Researcher: The target is the antitoxin VbhA domain-containing protein from Xanthomonadaceae.

Target sequence: MKQGSTHSPLPLDEQEAQLRHAHVESWIADQHAAGFGVDQHMANALDAYLEGAVALPELLTELRRPYLQ

Starting minibinder: MKKSIKEILEEIFEILKKKFGISSRFYNDLKAYFSERREDSEEYVKDLYILLSMAGFKGSKLSKILSKLDLADSDESVEEKLEKILEAIDKV

Folding the sequences together gives this model.
């Protein structure tokens, strides 16, 4: 069996980590401004993105669940 | 003369890179993600909501885009919705 892990999660340099943090903060702020919360499922996905464990496509999949519908 | 959905998406991504300060890594991830999706997927539209919010497309502009995507005529094609997004972000 090949090591068939995703190739997207790479170690983050400091600049990329800061940008991911800014992206997440901006999205969360918009959710709050629209009156929506961030549930545990979203929070886990966001944390994984911030840590570099997942790439953007996986994060989008988790966040796009149209507010769990 | 007609743009494909992938061509429209590439224009949107270039605007995001230029005007909204996304990193090259983020840009490359976007291109990879969308190259493997089916062109007629409503997922593109929903993903762009999230991407615009992450890029800092704030306030009334994001609300206007969301209004066009959530409350727009449901008969609109994915291509038509994407062109509205392109037009809106290009005007910023």
């Amino acid at each position: 069996m090949k090591q068939g892990s995703t190739h997207s999660p790479l170690p983050l340099d400091e600049q990329e980590a800061q940008l991911r943090h800014a992206h997440v903060e901006s999205w969360i702020a918009d959710q709050h401004a629209a009156g929506f919360g961030v549930d545990q499922h979203m929070a886990n996905a966001l944390d994984a993105y911030l840590e570099g464990a997942v790439a953007l496509p996986e994060l989008l999949t988790e966040l796009r669940r149209p507010y769990l519908q | 003369m007609k743009k494909s959905i992938k061509e429209i998406l590439e224009e949107i991504f270039e605007i995001l890179k230029k005007k909204f300060g996304i990193s090259s890594r983020f840009y490359n991830d976007l291109k990879a993600y969308f190259s493997e999706r089916r062109e007629d997927s409503e997922e593109y539209v929903k993903d762009l909501y999230i991407l615009l919010s992450m890029a800092g497309f704030k306030g009334s502009k994001l609300s206007k885009i969301l209004s066009k995507l959530d409350l727009a005529d449901s008969d609109e094609s994915v291509e038509e919705k994407l062109e509205k997004i392109l037009e809106a972000i290009d005007k910023v």

Modeller: All structures here, and the effect of every swap, are computed rather than measured.

Researcher: True or false: relative to the starting design, S23D+G56A is predicted to favor binding.

Modeller: False; predicted binding is about the same. Binder loop residue 23 trades its hydrogen bond with target E16 for contact with target L19, while the binder's A56 gains a backbone hydrogen bond to target S26. The pose shifts, and gains and losses seem to cancel. The starting design remains the parent, the best so far.

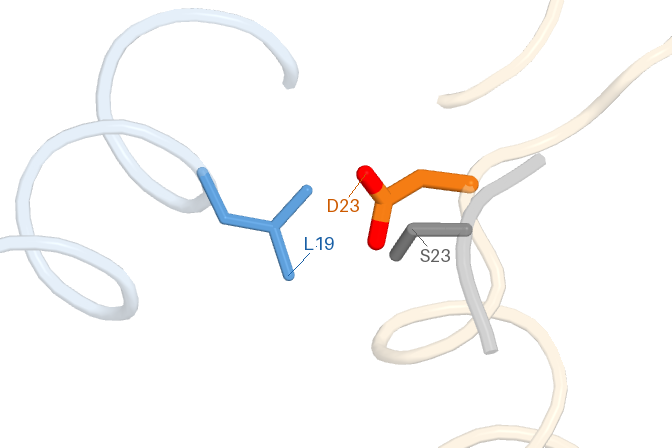
S23D near target L19, with the old binder laid onto the new pose, the old side chain gray, the new one orange and the target blue. Throughout, dashed lines are the polar contacts of just the one model drawn; a bond that most other predictions lack is treated as absent in the text.

Researcher: Is the R25K+E43I+D47Q variant expected to retain less affinity than the parent?

Modeller: Yes, far less, with no reliable placement on the target. In the parent, R25 in helix 2 lies against target L10 and E16 and hydrogen-bonds to the backbone of target P11. The binder's E43 and D47, in helix 3, form salt bridges with target R64. Removing both negative charges may be costly, though lysine could also be a poor substitute for arginine's broad hydrogen-bonding tip.

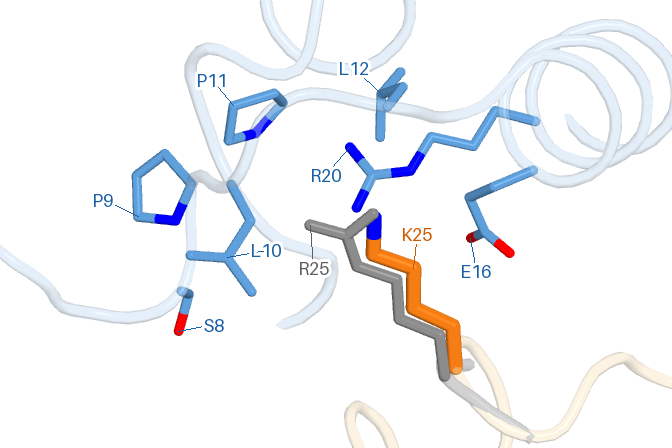
R25K laid onto the parent's pose, near target L10, P11, E16 and R20.

Researcher: Would R25L+L51F tighten or loosen the predicted grip?

Modeller: Loosen it greatly, leaving the pose uncertain. Leucine cannot make the side-chain hydrogen bond of the binder's R25. In helix 3, L51 already rests against target L56 and L60, where a phenylalanine ring may not fit. Either swap could be responsible.

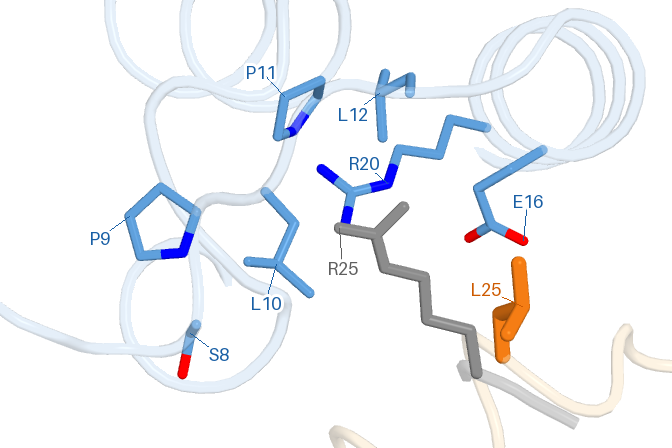
R25L laid onto the parent's pose, near target L10, P11, E16 and R20.

Researcher: Does E43Y+I50M+S53I+K58L impair modelled binding?

Modeller: Yes, severely, and no dependable complex emerges. The binder's K58 has no steady contact, but the other swaps all affect helix 3's binding face. They remove E43's salt bridge, reshape the side chain against target L60, L63 and R64, and replace the serine hydroxyl beside target D30 with a nonpolar group. The blame cannot be divided.

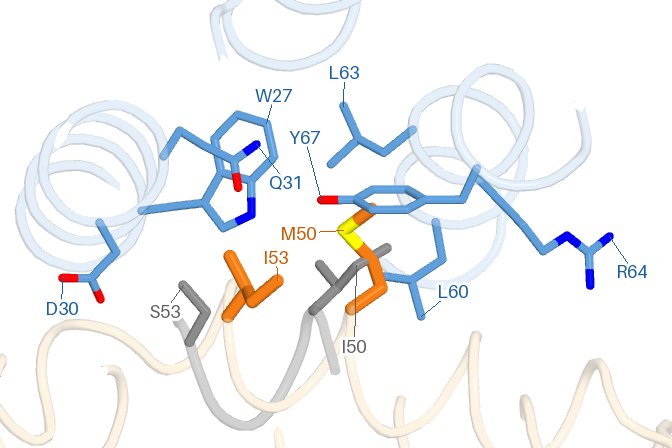
I50M+S53I, with target W27, D30, Q31, L60, L63, R64 and Y67.

Researcher: Quick question: does I22V+S53Q improve predicted binding?

Modeller: Yes, it goes up, making this the new parent. Binder residue 22 makes no steady target contact before or after. At 53, glutamine keeps the hydrogen bonds to target S26 and D30 and adds others to target W27 and Q31. Its longer reach and an amide that both donates and accepts hydrogen bonds plausibly explain the gain, though the swap is not tested alone.

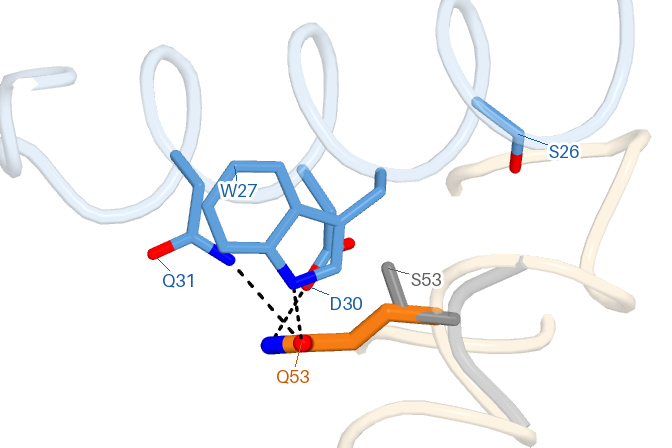
S53Q beside target S26, W27, D30 and Q31.

Researcher: True or false: D29E+I50V+M54F would favor binding in the prediction.

Modeller: False; it strongly disfavors it, and the binder finds no convincing position. In the parent, D29 touches target L56, I50 covers target L60 and L63, and M54 meets target H23 and L59. Shrinking one hydrophobic side chain while enlarging its neighbor may spoil the fit, but no single cause stands out.

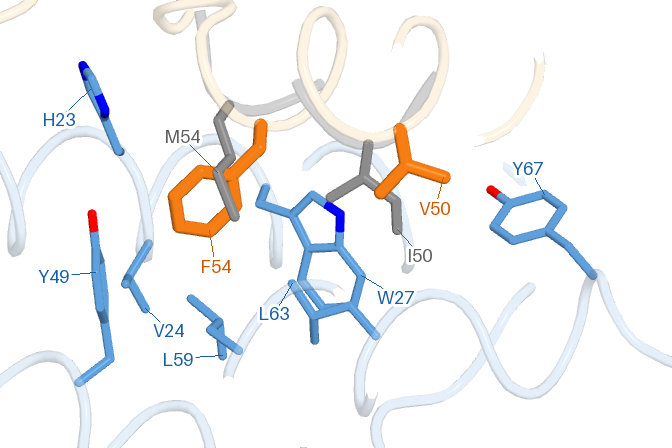
M54F+I50V, with target H23, W27, L59, L63 and Y67.

Researcher: Does the I50M+Q53S variant retain less predicted affinity than the parent?

Modeller: Yes, much less, with no trustworthy pose. Going back to serine gives up the reach toward target W27 and Q31. Since the starting design docks with serine there, suspicion also falls on I50M: flexible methionine may fit target L60 and L63 less well than branched isoleucine.

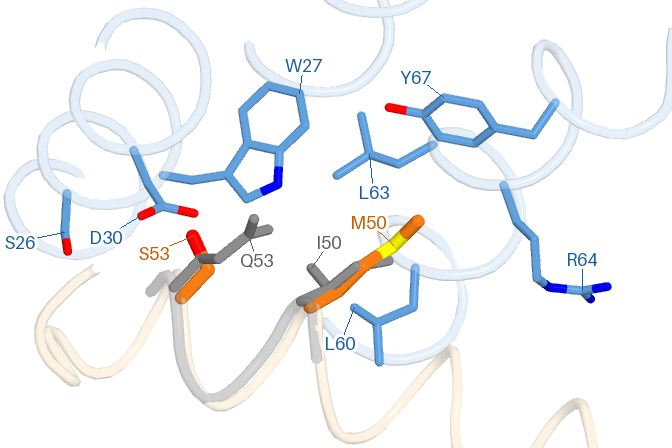
I50M+Q53S, with target S26, W27, D30, L60 and L63.

Researcher: Would L51A+G59Y be expected to tighten or loosen the grip?

Modeller: Tighten it, so both swaps carry forward. The binder's A51 leaves target L56 and only grazes target L60, while its Y59, in a loop, finds no steady partner. Elsewhere, binder Y33 gains a hydrogen bond to target T61 and binder F57 meets target L19, though binder Q53 loses its bond to target Q31. The direct contacts don't explain the gain; a smaller residue 51 may let the helices settle differently.

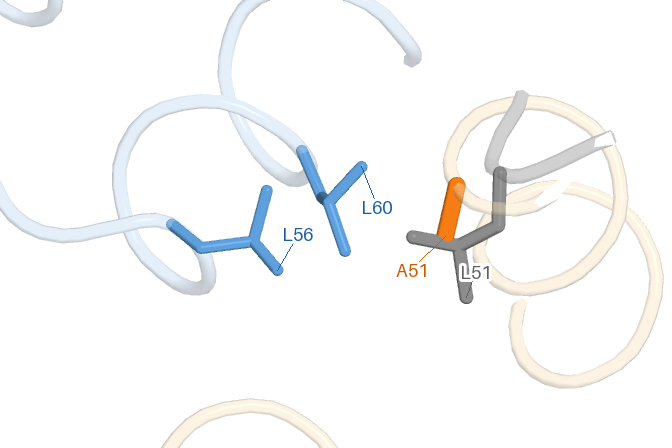
L51A near target L56 and L60.

Researcher: Does R25F+D47Y impair predicted binding?

Modeller: Yes, badly, and the docking becomes unreliable. Phenylalanine removes the binder's positive charge beside target E16. Tyrosine removes its salt bridge with target R64 and puts a large ring next to target L60. Lost charge pairing and crowding are both plausible.

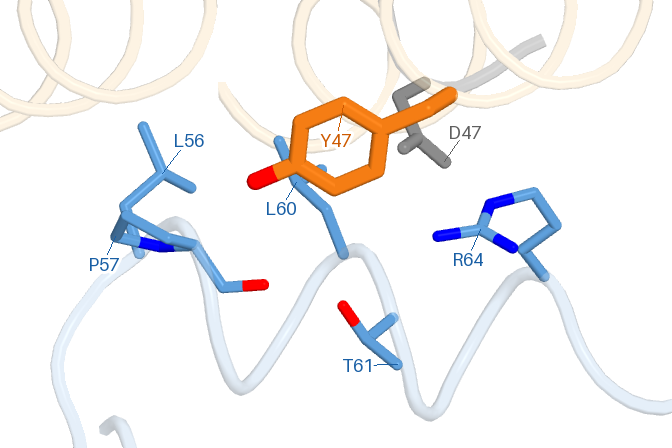
D47Y laid onto the parent's pose, near target P57, L60, T61 and R64.

Researcher: Does D29E+D40T+K46I+M54L make the binder bind better in the model?

Modeller: Yes, and it becomes the parent. The binder's D29 rested against target P57; the longer E29 forms a salt bridge with target R20, a hydrogen bond to the backbone of target L56, and contacts with target A55 and L56. Binder I46 lies against target R64 and Y67, which lysine only brushed. Binder L54 keeps target H23 and W27 but loses L59, and binder T40 has no steady contact. E29 and I46 look the likeliest contributors, although D29E also appeared in the unfavorable sixth step.

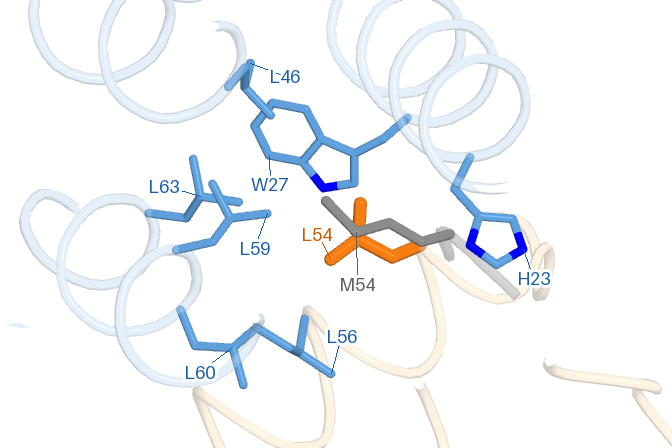
M54L among target H23, W27, L56, L59, L60 and L63.

Researcher: True or false: R25F+L30Q+E43V+L54F is predicted to favor binding over the parent.

Modeller: False; predicted binding falls sharply, without a credible pose. The binder gives up R25's hydrogen bonds to the backbone of target L10 and P11, and E43's salt bridge with target R64. It also puts polar glutamine against hydrophobic target L56. Those changes obscure whatever the ring at 54 does beside target H23 and W27.

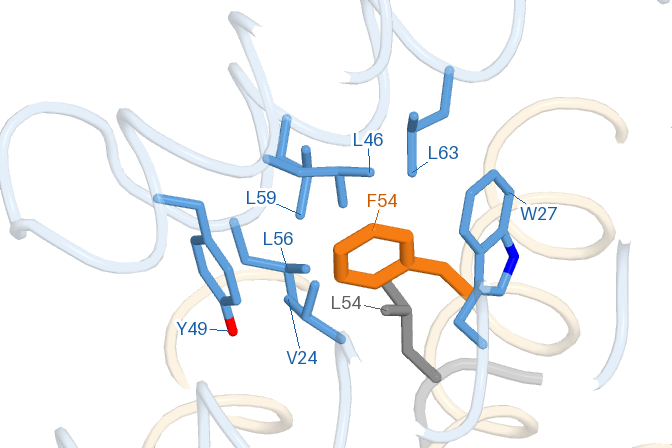
L54F laid onto the parent's pose, near target W27, Y49, L59 and L63.

Researcher: Is the Y33M+D47S+L54F variant expected to retain less affinity?

Modeller: No, it holds more, and is the new parent. The binder's F54 keeps target H23 and W27 and extends to L59 and L63, apparently filling that hydrophobic hollow better. In helix 2, M33 keeps only target P57, dropping tyrosine's contacts with target L60 and R64. Binder S47 replaces a salt bridge to target R64 with a hydrogen bond, and binder E43 loses its bridge too, so those bridges are dispensable here. F54 appeared in two earlier losing combinations; the smaller residues at 33 and 47 may help accommodate it.

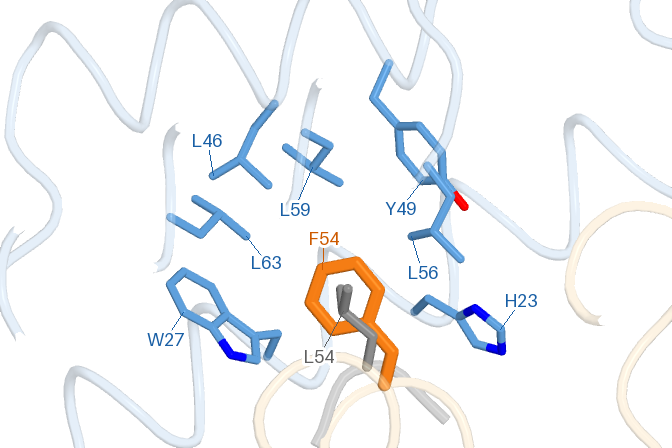
L54F among target H23, W27, L59 and L63.

Researcher: Would I5V+I50V tighten or loosen the modelled grip?

Modeller: Loosen it, so the parent stays. Binder residue 5, in helix 1, has no steady target contact. At 50, valine still meets target W27, L60 and L63 but loses R64 and Y67. Being one carbon shorter, it probably covers this patch less well.

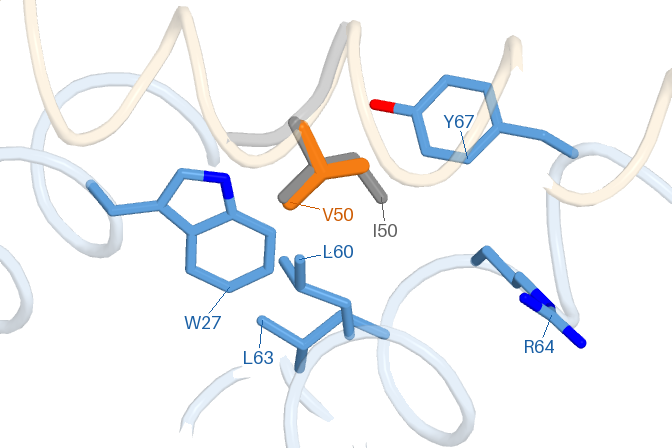
I50V with target W27, L60, L63, R64 and Y67.

Researcher: Does K6L+F13I+I89A impair binding, as predicted?

Modeller: Yes, heavily. None of these binder residues, in helices 1 and 5, steadily touches the target, and binder S47's lost contact with target L60 hardly explains such a drop. Shrinking the hydrophobic F13 and I89 may undermine the binder's own fold.

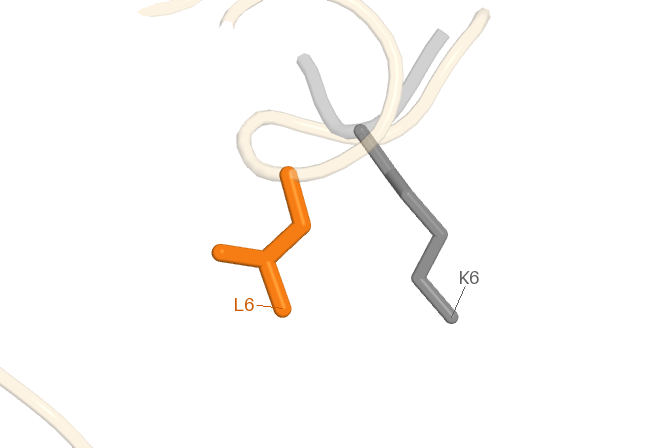
K6L, with no target residue close enough to be drawn.

Researcher: Does G21K+L71V make predicted binding better?

Modeller: Yes, it rises, and both swaps join the parent. They sit in binder loops. Residue 21 has no steady target contact either way, while V71 touches target Y67, which leucine did not. Extra hydrophobic cover for that ring may help, though an indirect effect of K21 remains possible.

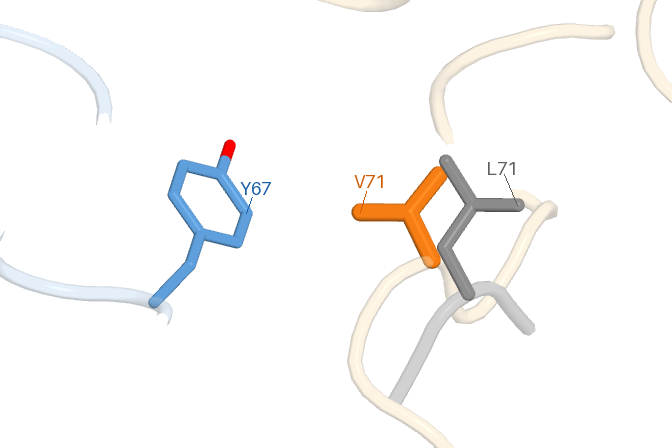
L71V beside target Y67.

Researcher: True or false: I5V+E11R+I50V would favor modelled binding.

Modeller: False; it would disfavor it. Binder residues 5 and 11 make no steady target contact. This time V50 loses target L60, while binder E43 and I46 slip off target R64 and binder R25 loses its bond to target P11. New contacts, such as binder M33 with target L60, apparently don't compensate.

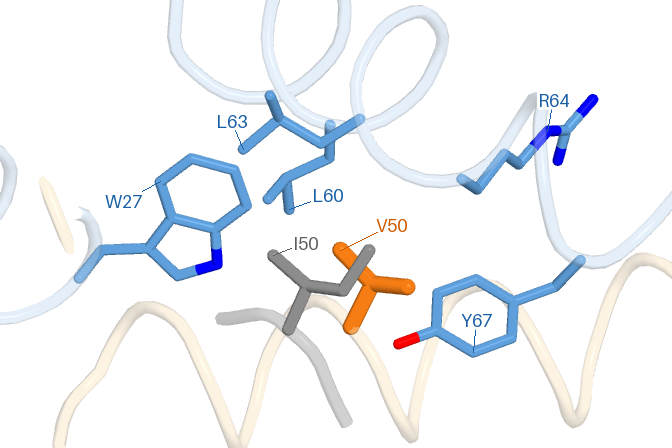
I50V near target W27, L60, L63, R64 and Y67.

Researcher: Does the S23R+M33A variant retain less computed affinity than the parent?

Modeller: Yes, far less. Yet where the binder's S23 hydrogen-bonded to target E16, R23 forms salt bridges with target D13 and E16, hydrogen-bonds to target Q15 and touches target L19. Binder A33 still meets target P57. The contacts don't account for the loss. Exposed salt bridges often contribute little, and alanine may leave a gap.

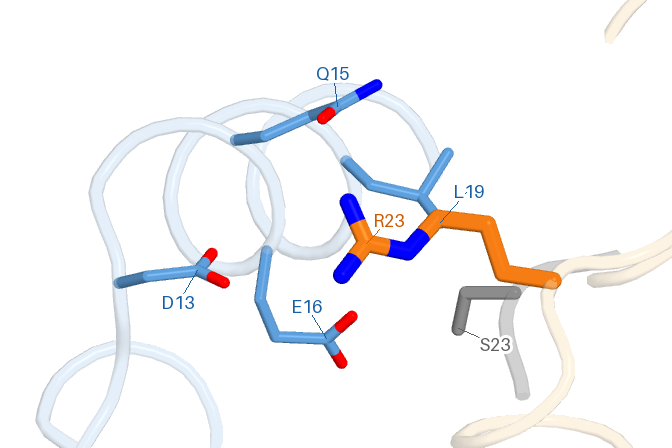
S23R with target D13, Q15, E16 and L19.

Researcher: Would K2S+E29D+I50A+Q53S tighten or loosen the predicted grip?

Modeller: Loosen it greatly. The binder's shorter D29 loses the salt bridge to target R20 and the bond to target L56's backbone. Binder A50 keeps only target R64, abandoning L60, L63 and Y67. Binder S53 still hydrogen-bonds to target W27 but no longer rests against it, and binder residue 2 has no steady contact. Shortening these interface side chains together probably costs both polar and hydrophobic fit.

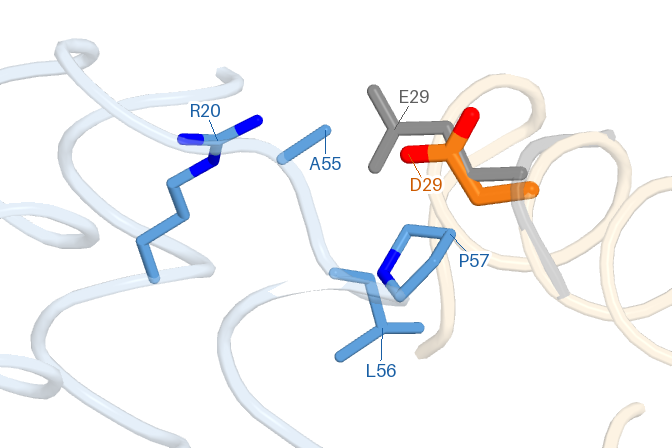
E29D near target R20, A55, L56 and P57.

Researcher: Is I50V+D75N predicted to impair binding?

Modeller: Yes, it is impaired. Binder loop residue 75 has no steady target contact. V50 again loses target L60, as do the binder's S47 and A51, despite gains elsewhere. Valine at 50 fares worse with each set of companions, which points to that swap as the cause.

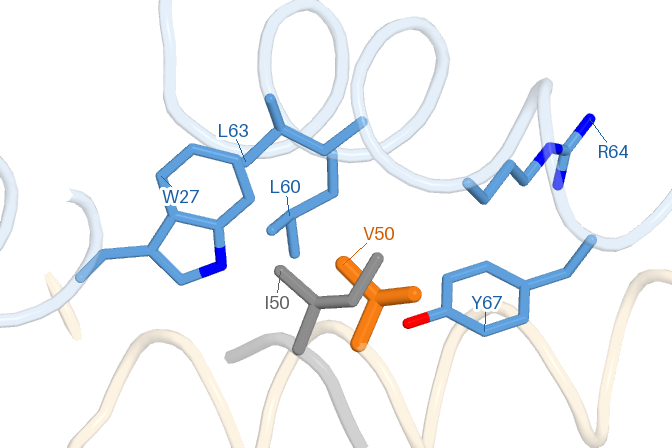
I50V beside target W27, L60, L63, R64 and Y67.

Researcher: Which design is best overall?

Modeller: The one from the G21K+L71V step, carrying I22V, S53Q, L51A, G59Y, D29E, D40T, K46I, Y33M, D47S and, by way of leucine, M54F. Its interface is confidently modelled, and its predicted binding is far better than the start's.

Final sequence: MKKSIKEILEEIFEILKKKFKVSSRFYNELKAMFSERRETSEEYVISLYIALQFAGFKYSKLSKILSKLDVADSDESVEEKLEKILEAIDKV

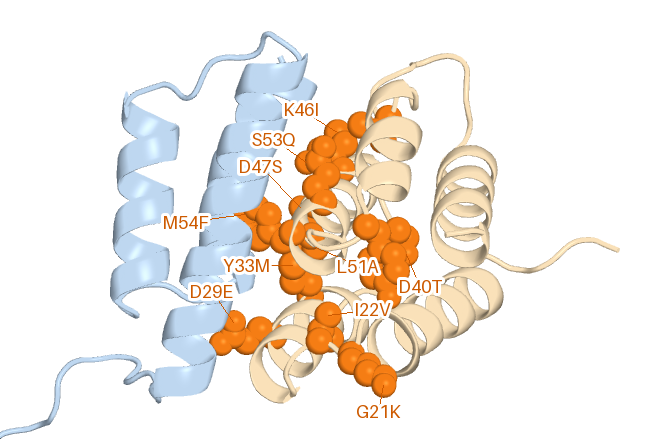
The whole final complex, with the target pale blue, the binder pale orange and side chains that differ from the start as orange spheres.

Researcher: What does this target want from a binder?

Modeller: The predictions favor a closely fitted hydrophobic face on helix 3. Isoleucine at binder position 50 has the best support, spanning target L60, L63, R64 and Y67; every variant with valine, alanine or methionine there fares worse. Binder I46 and V71 add cover on target Y67. Binder F54 fills the hollow by target H23, W27, L59 and L63, at least alongside small residues at 47 and 51. On helix 2, F26 and L30 meet target L56, and M33 meets target P57.

Around that face, they favor polar side chains with enough reach: binder E29 for target R20 and the L56 backbone, Q53 for target W27, and S47 for target R64. Binder R25, by target P11 and E16, is worth keeping, since every variant replacing it loses its pose, though always with other swaps present.

The predictions argue against bulky rings at binder positions 47 and 51, hydrophobic replacements for its E43, and trimming hydrophobic residues away from the interface. Those cautions also come from combined swaps, as does the lesson that extra salt bridges need not improve predicted binding.